Side-chain changes in a minibinder against a bacterial inorganic diphosphatase

The target is a bacterial inorganic diphosphatase.

Target sequence: MKPIKPDSRFAICINNFGYPASLELHKIYRVVPDANAAKDGDVRVIDESGEDYLYPANYFILIGLPRETVRVLNKSFTRKPHMVAA

Starting binder sequence: SPERTRRQIEASKRLIAALEQYVAENGASSVSDEAIEFARQLVALLEAGVPIGPSLREKIALIGYLAEKVALRGPPDSELARAHRRFVVDFS

This is the structural model for those sequences.
């Protein structure tokens, strides 16, 4: 059985030192593809502010998900927020 | 205090100038471009009188992280290294 090709457009925060208001420990964040970020040891994520920023890559574990799962999650993230933005 | 805000604006502008000089000499990268962009946004917010809350302070720390990565590619006594250290001090 061939493995399903994983898609790493999501990451779980495993370290939030220095950024506890921007990153919540053990929360899943969307990864924005940035070809140059990995070369510098960074990952671009959409943090609690709703904007994307470069963070140290070792603050996260990239989550490999089937493409169909990523598609569903991306649609859920781009729908109307459940709560009023702070 | 108005004097602390003035020092913070000056340190941020010095950091921007040092990063821009680094880019002129060595070429741009996503790290240097991001640091410049965010530092410019910071100057605009401080000049508008926006107070430094917890979220903004964390973005300031992130500017410092990005600027440090750029500075470490060059000599420890460079203008960029000095501007970075001044930036960290003035926002601590």
């Amino acid at each position: 059985m061939k493995p399903i090709k994983p898609d790493s457009r999501f990451a779980i925060c495993i370290n939030n030192f220095g950024y506890p208001a921007s990153l919540e420990l053990h929360k899943i964040y969307r990864v924005v593809p940035d070809a140059n970020a990995a070369k510098d040891g960074d990952v671009r994520v959409i943090d609690e502010s709703g904007e994307d920023y470069l963070y140290p890559a070792n603050y996260f574990i990239l989550i490999g998900l089937p493409r169909e799962t990523v598609r569903v999650l991306n649609k859920s993230f781009t729908r109307k927020p459940h709560m009023v933005a702070a | 205090s108005p004097e602390r805000t003035r020092r913070q604006i000056e340190a941020s502008k010095r950091l921007i100038a040092a990063l821009e000089q680094y880019v002129a000499e060595n070429g741009a990268s996503s790290v240097s471009d991001e640091a410049i962009e965010f530092a410019r946004q910071l100057v605009a917010l401080l000049e508008a009188g926006v107070p430094i809350g917890p979220s903004l302070r964390e973005k300031i720390a992130l500017i410092g992280y990005l600027a440090e990565k750029v500075a470490l590619r060059g000599p420890p006594d460079s203008e960029l290294a000095r501007a970075h250290r001044r930036f960290v001090v003035d926002f601590s």

All structures and outcomes described here are computed predictions, and none has been tested by experiment.

In trial 1, E34L+K69N undermines the predicted interaction. In the starting design, binder Glu34 forms a salt bridge with target Arg44 and both packs against target Leu54 and hydrogen-bonds to its backbone. Binder Lys69 pairs with target Asp42 and bonds to the backbone of target Asp40. The variant cannot be placed reliably on the target, possibly because neither replacement carries a charge. The starting design remains the template, the best design so far, on which each trial is made.

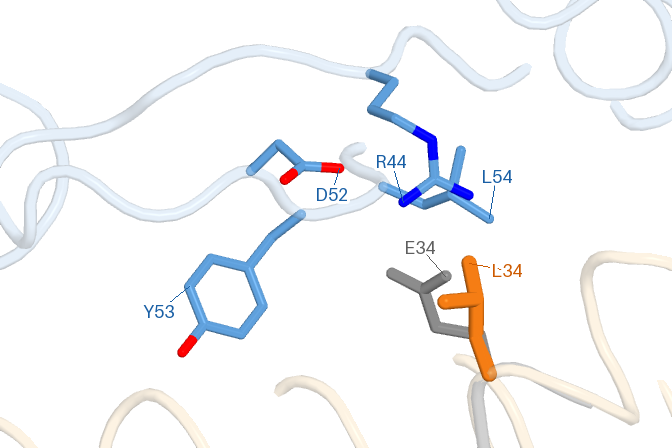
E34L overlaid on the template pose, with the old side chain gray, the new one orange, and target Arg44, Asp52, Tyr53 and Leu54 blue. Here and below, any dashes link polar atoms that lie close in one sampled model; a bond that most other predictions lack is treated as absent in the text.

In trial 2, E58D makes the design a far better predicted binder than the template. Binder Glu58, on helix 3, lies against the target loop from Tyr19 to Ala21, hydrogen-bonding to the backbone of target Ala21 and Ser22 and to the Ser22 side chain. Aspartate keeps these bonds and trades packing on target Pro20 for Ser22, while binder Ala61 gains contact with target Tyr19. The shorter side chain may let the helix settle closer to the loop. E58D is carried forward.

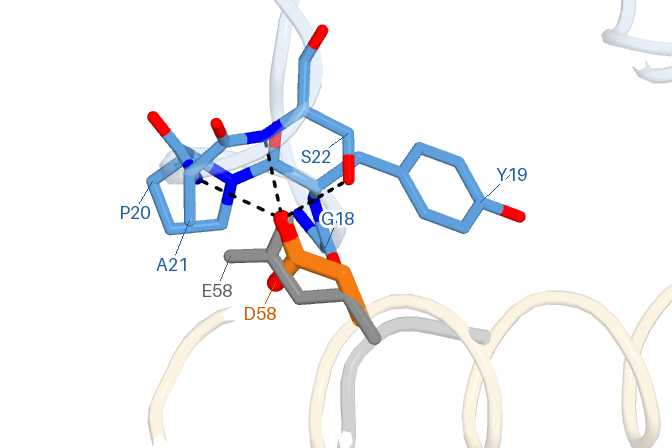
E58D beside the target loop from Gly18 to Ser22.

Trial 3 considers D58S, and the predicted affinity is greatly lowered. The carboxylate of binder Asp58 can accept hydrogen bonds from target Ala21 and Ser22 at once. Serine is also small and polar, but a neutral hydroxyl probably cannot reproduce that network, and no dependable binding mode emerges.

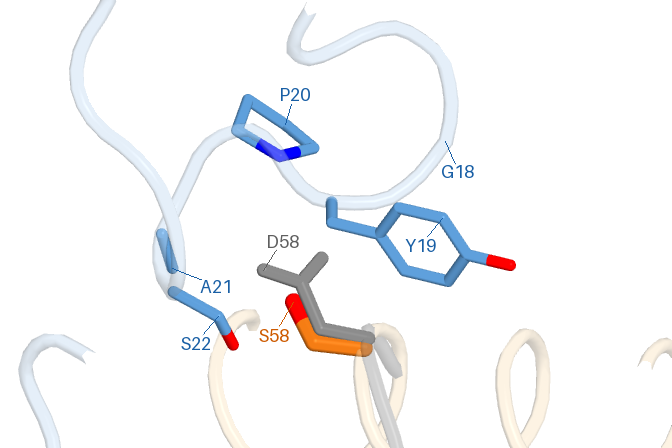
D58S overlaid on the template pose near target Tyr19, Ala21 and Ser22.

Due to D58F+Y65L in trial 4, the modelled interaction is severely undermined. Phenylalanine cannot form the loop hydrogen bonds of binder Asp58. Further along helix 3, binder Tyr65 rests on target Asp42 and Pro56 and hydrogen-bonds to Asp42, a bond that leucine cannot supply. The variant's placement is uncertain, and the effects of the two changes cannot be separated.

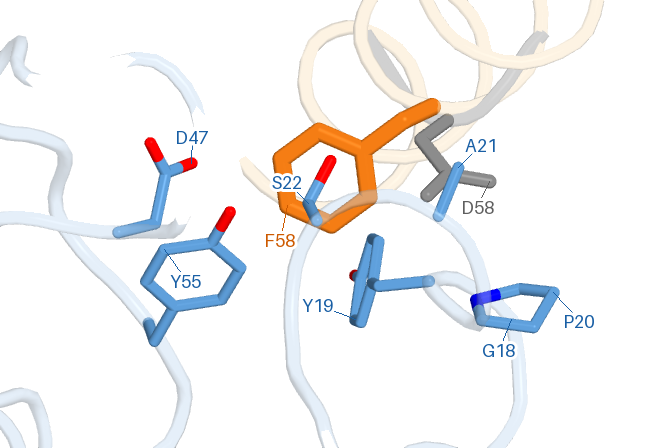
D58F overlaid on the template pose near target Tyr19, Ser22, Asp47 and Tyr55.

In trial 5, D58S+K59I makes the design a much poorer predicted binder, with no well-defined complex. Binder Lys59 forms a salt bridge with target Asp47, hydrogen-bonds to target Ser22 and lies along target Tyr53. Isoleucine could replace only the nonpolar contact. Since D58S is already very damaging alone, however, the result does not establish how much the lysine matters.

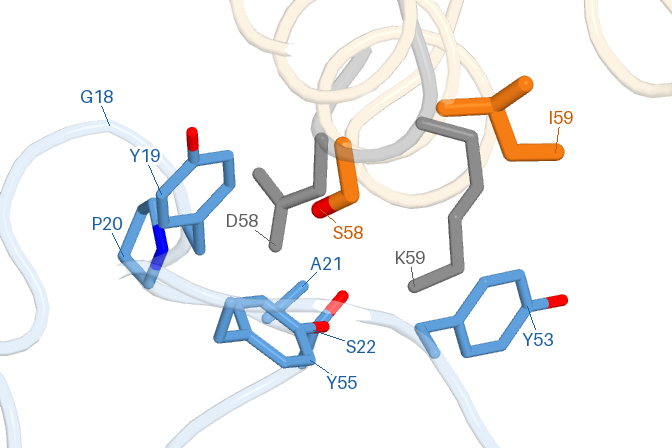
D58S+K59I overlaid on the template pose near target Ala21, Ser22, Tyr53 and Tyr55.

Trial 6 considers D58Y, and the expected affinity falls far below that of the template. Tyrosine can hydrogen-bond, but its hydroxyl sits at the end of a bulky ring, presumably too far out to meet the target backbone where binder Asp58 does. The variant has no trustworthy position on the target.

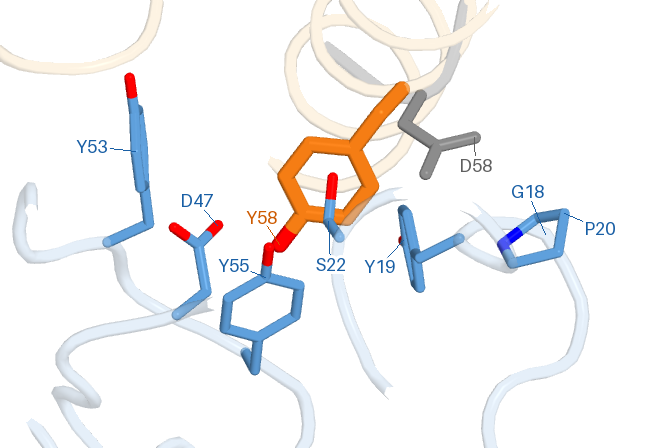
D58Y overlaid on the template pose near target Tyr19, Ser22, Asp47 and Tyr53.

With K69R+R73V in trial 7, the predicted interaction is strongly undermined. Binder Lys69 and Arg73, a helical turn apart, form salt bridges with target Asp42 and Asp40, respectively. Arginine keeps the charge at position 69 in a different shape, whereas valine removes it at 73. A poorer match to this acidic patch is plausible, although the new contacts are unresolved and either change could be responsible.

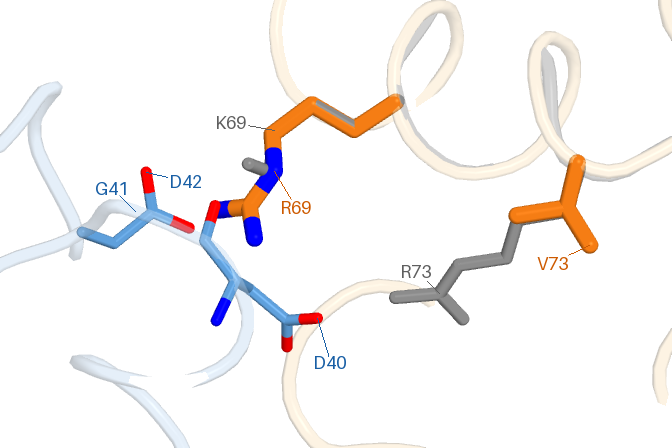
K69R+R73V overlaid on the template pose near target Asp40, Gly41 and Asp42.

In trial 8, Y65H yields a far poorer predicted binder than the template. Histidine retains a ring and the ability to hydrogen-bond, but it is shorter and more polar than binder Tyr65. It may be unable to cover target Pro56 while also reaching target Asp42, though the modelled complex is too uncertain to confirm this.

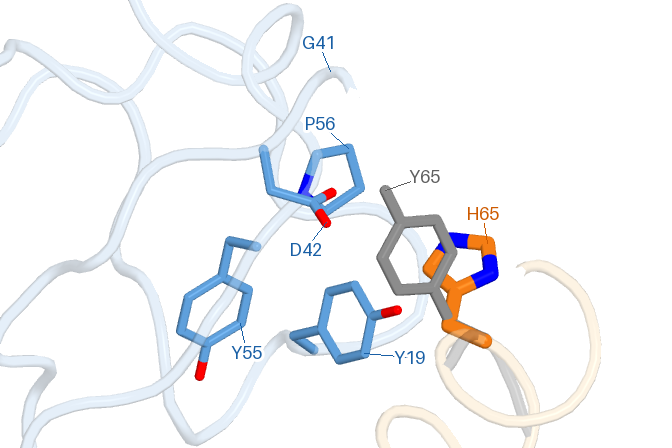
Y65H overlaid on the template pose near target Tyr19, Asp42 and Pro56.

Trial 9 considers E34S+Y65R, and the computed affinity is sharply lowered. Serine gives up the salt bridge between binder Glu34 and target Arg44. Arginine at binder position 65 could pair with target Asp42, but it removes the aromatic ring from target Pro56. No reliable arrangement is obtained, and this trial alone does not show which change is costly.

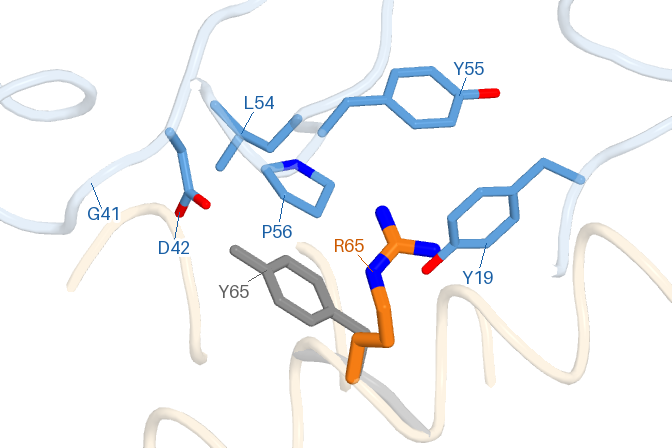
Y65R overlaid on the template pose near target Asp42, Tyr55 and Pro56.

Due to V31A+E34S in trial 10, the predicted interaction is reinforced. Both positions are on binder helix 2. Val31 packs against target Asp40, which alanine only grazes, and Ser34 stays against target Leu54 without the glutamate's salt bridge or backbone hydrogen bond. Binder Ser30 now meets target Asn36 and Ala37, and binder Leu62 reaches target Leu54, suggesting that smaller side chains permit a closer fit. Both changes enter the template. Because E34S is tolerated here, Y65R is the likelier cause of the loss in trial 9.

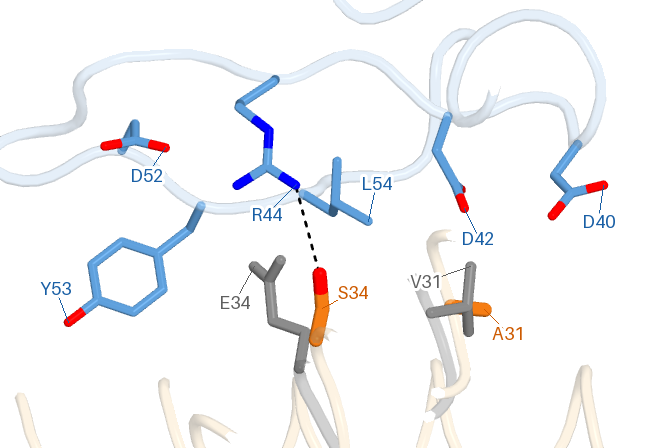
V31A+E34S with target Asp40, Asp42, Arg44 and Leu54.

In trial 11, D58L+L66F gives a much poorer predicted binder, whose orientation on the target is unclear. Leucine resembles binder Asp58 in shape but offers the target loop no side-chain hydrogen bonds. Binder Leu66 sits against target Leu54, where phenylalanine might be crowded. The earlier results at position 58 suggest that losing the aspartate could be explanation enough.

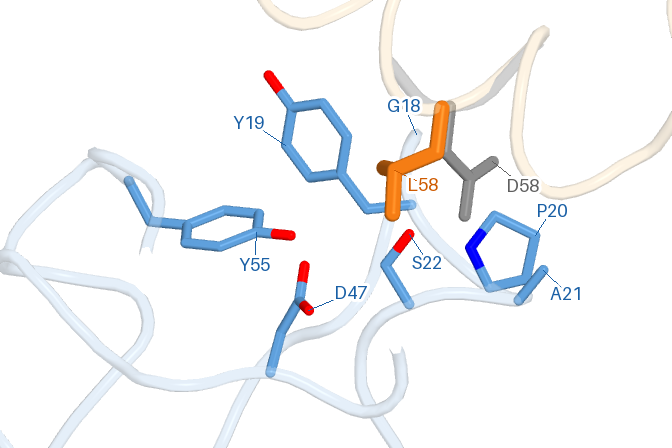
D58L overlaid on the template pose near target Tyr19, Ala21 and Ser22.

Trial 12 considers Y65R+L66N, and the predicted affinity is lowered. Binder Arg65 replaces the tyrosine's hydrogen bond to target Asp42 with a salt bridge and still touches target Pro56. Binder Asn66, however, keeps little of the leucine's contact with target Leu54. Binder Leu62 also parts from Leu54, and binder Ser30 from target Asn36. The new charge pair apparently does not compensate for the lost packing.

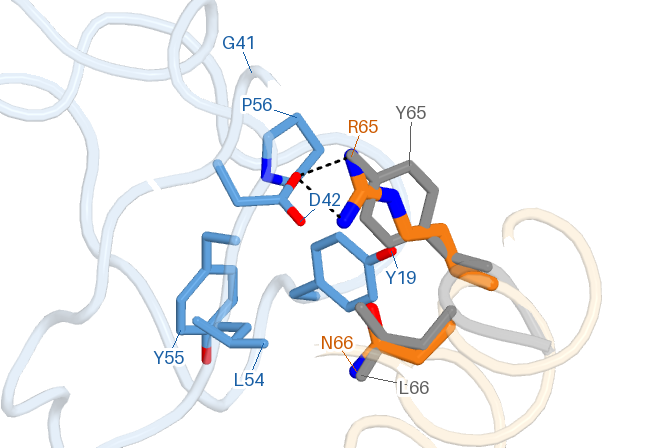
Y65R+L66N with target Asp42, Leu54, Tyr55 and Pro56.

With F38M+S55L in trial 13, the modelled interaction is reinforced. On binder helix 2, Met38 packs against target Tyr53 as the phenylalanine does. On helix 3, Ser55 only brushes target Ala21 and Ser22, whereas leucine rests against Ala21. The gain may come from this added nonpolar contact, from the flexibility of methionine, or from both. The two changes are carried forward together.

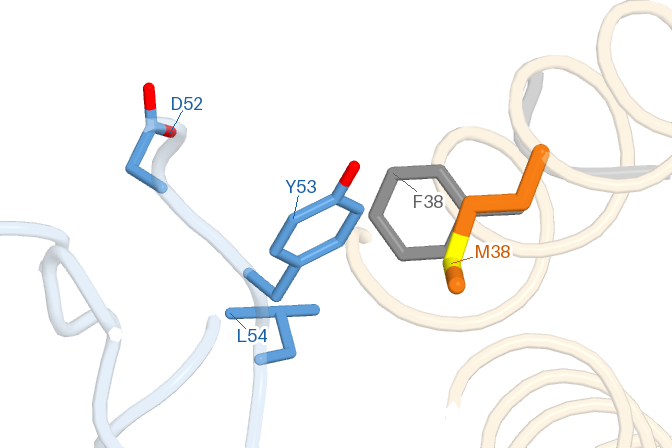
F38M with target Asp52, Tyr53 and Leu54.

In trial 14, D58V+K69N makes the design a far poorer predicted binder than the template. Valine cannot make the loop hydrogen bonds of binder Asp58, and asparagine lacks the charge with which binder Lys69 engages target Asp42. Polar anchors at separate points on helix 3 are thus removed together, which may be why no convincing complex is found.

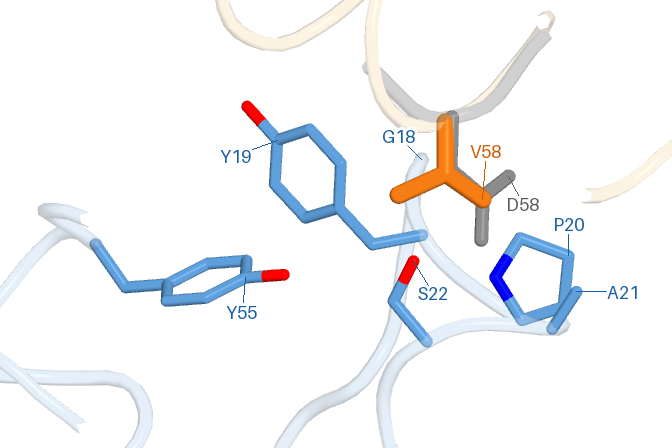
D58V overlaid on the template pose near target Tyr19, Ala21 and Ser22.

Trial 15 considers D58H+K59N, and the expected affinity is greatly lowered. In the template, binder Asp58 and Lys59 both hydrogen-bond to target Ser22, and the lysine also bonds to target Tyr55 and pairs with target Asp47. A bulkier histidine and a shorter, neutral asparagine probably cannot sustain this network, although their contacts cannot be assigned with confidence.

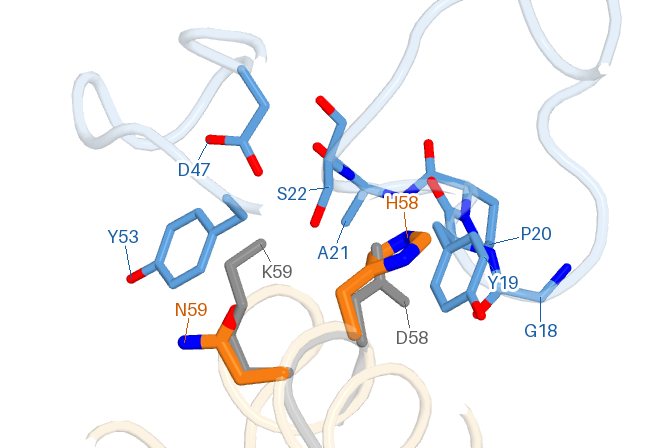
D58H+K59N overlaid on the template pose near target Ala21, Ser22, Asp47 and Tyr53.

Due to L62H in trial 16, the predicted interaction is severely undermined. Binder Leu62 nestles among target Tyr19, Tyr53, Leu54 and Tyr55. Histidine still contacts the tyrosines and exchanges packing on Leu54 for a hydrogen bond to its backbone, while binder Lys69 gains packing on target Asp42. The contacts alone do not explain so large a loss. One possibility is that burying a polar ring in this hydrophobic site costs more than the new bond returns.

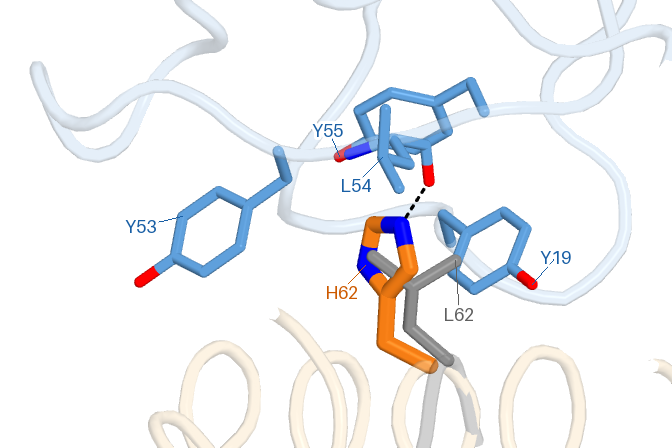
L62H among target Tyr19, Tyr53, Leu54 and Tyr55.

In trial 17, S30Y produces a much poorer predicted binder. In the template, Ser30 on binder helix 2 hydrogen-bonds to target Asp34 and lies against target Ala37. So close an approach probably leaves no room for a tyrosine ring, and the variant has no well-supported placement.

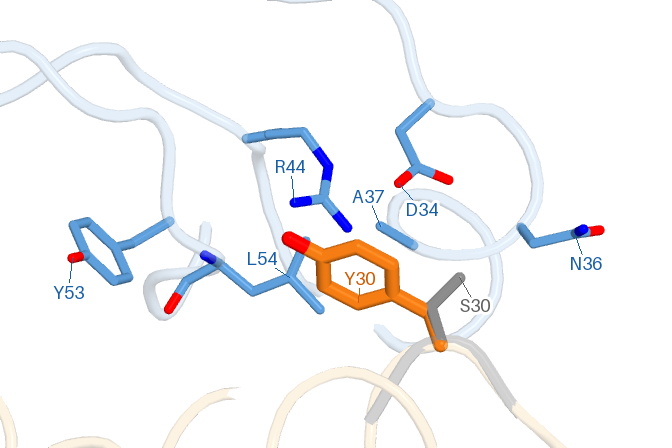
S30Y overlaid on the template pose near target Asp34, Asn36, Ala37 and Arg44.

Trial 18 considers P54I+Y65F, and the computed affinity is sharply lowered, with the binding geometry left in doubt. Phenylalanine keeps the ring of binder Tyr65 but lacks the hydroxyl that bonds to target Asp42. Binder Pro54 makes only marginal contact with target Ala21, yet it may help shape helix 3. The loss therefore cannot be attributed to the hydroxyl alone.

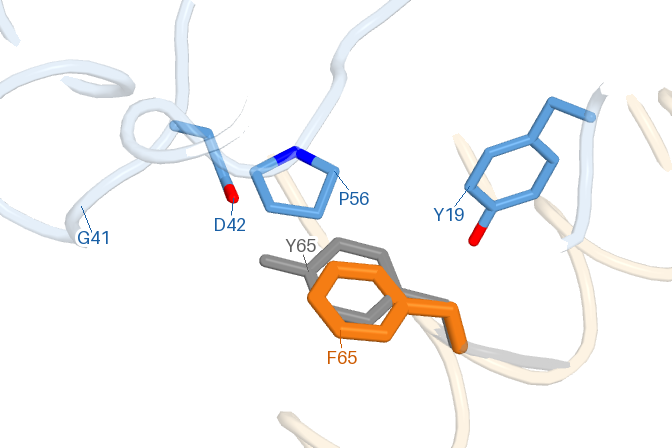
Y65F overlaid on the template pose near target Tyr19, Asp42 and Pro56.

The best design overall is the template from trial 13. It carries V31A+E34S+F38M+S55L+E58D, has a confidently modelled interface, and is predicted to bind far better than the starting design.

Final binder sequence: SPERTRRQIEASKRLIAALEQYVAENGASSASDSAIEMARQLVALLEAGVPIGPLLRDKIALIGYLAEKVALRGPPDSELARAHRRFVVDFS

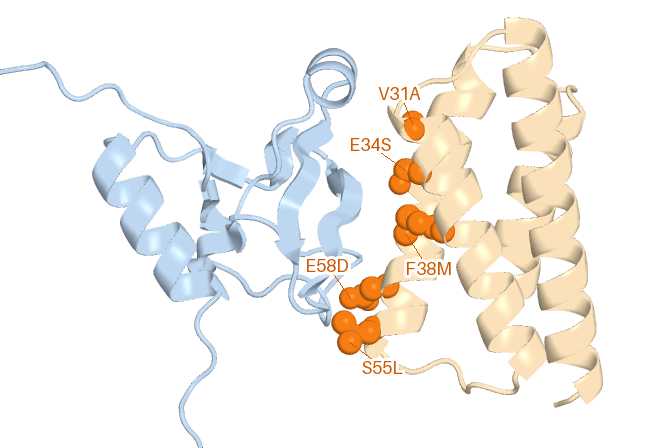
The final complex, with the target pale blue, the binder pale orange, and the side chains that differ from the start as orange spheres.

Against this target, the predictions favor a binder whose helix 3 combines a hydrophobic center with well-matched polar contacts on either side. The clearest preference is for aspartate at binder position 58, facing target Ala21 and Ser22. Glutamate is much less favorable, and every variant without a carboxylate there fares very poorly. At position 62, leucine suits the target's cluster of tyrosines far better than histidine. At position 65, no variant that replaces the tyrosine spanning target Asp42 and Pro56 matches its template. The favored design also keeps binder Lys59, Lys69 and Arg73 opposite target Asp47, Asp42 and Asp40, and binder Leu66 on target Leu54, although these positions are changed only in combination with others.

Around this core, the predictions favor small side chains at binder positions 30, 31 and 34, and nonpolar ones at 38 and 55, where methionine and leucine meet target Tyr53 and Ala21. Except at position 30, this evidence also comes from paired changes. The predictions weigh against bulky rings at positions 30 and 58, against removing the positive charges that face the target's aspartates, and against giving up central hydrophobic packing for an extra hydrogen bond or salt bridge.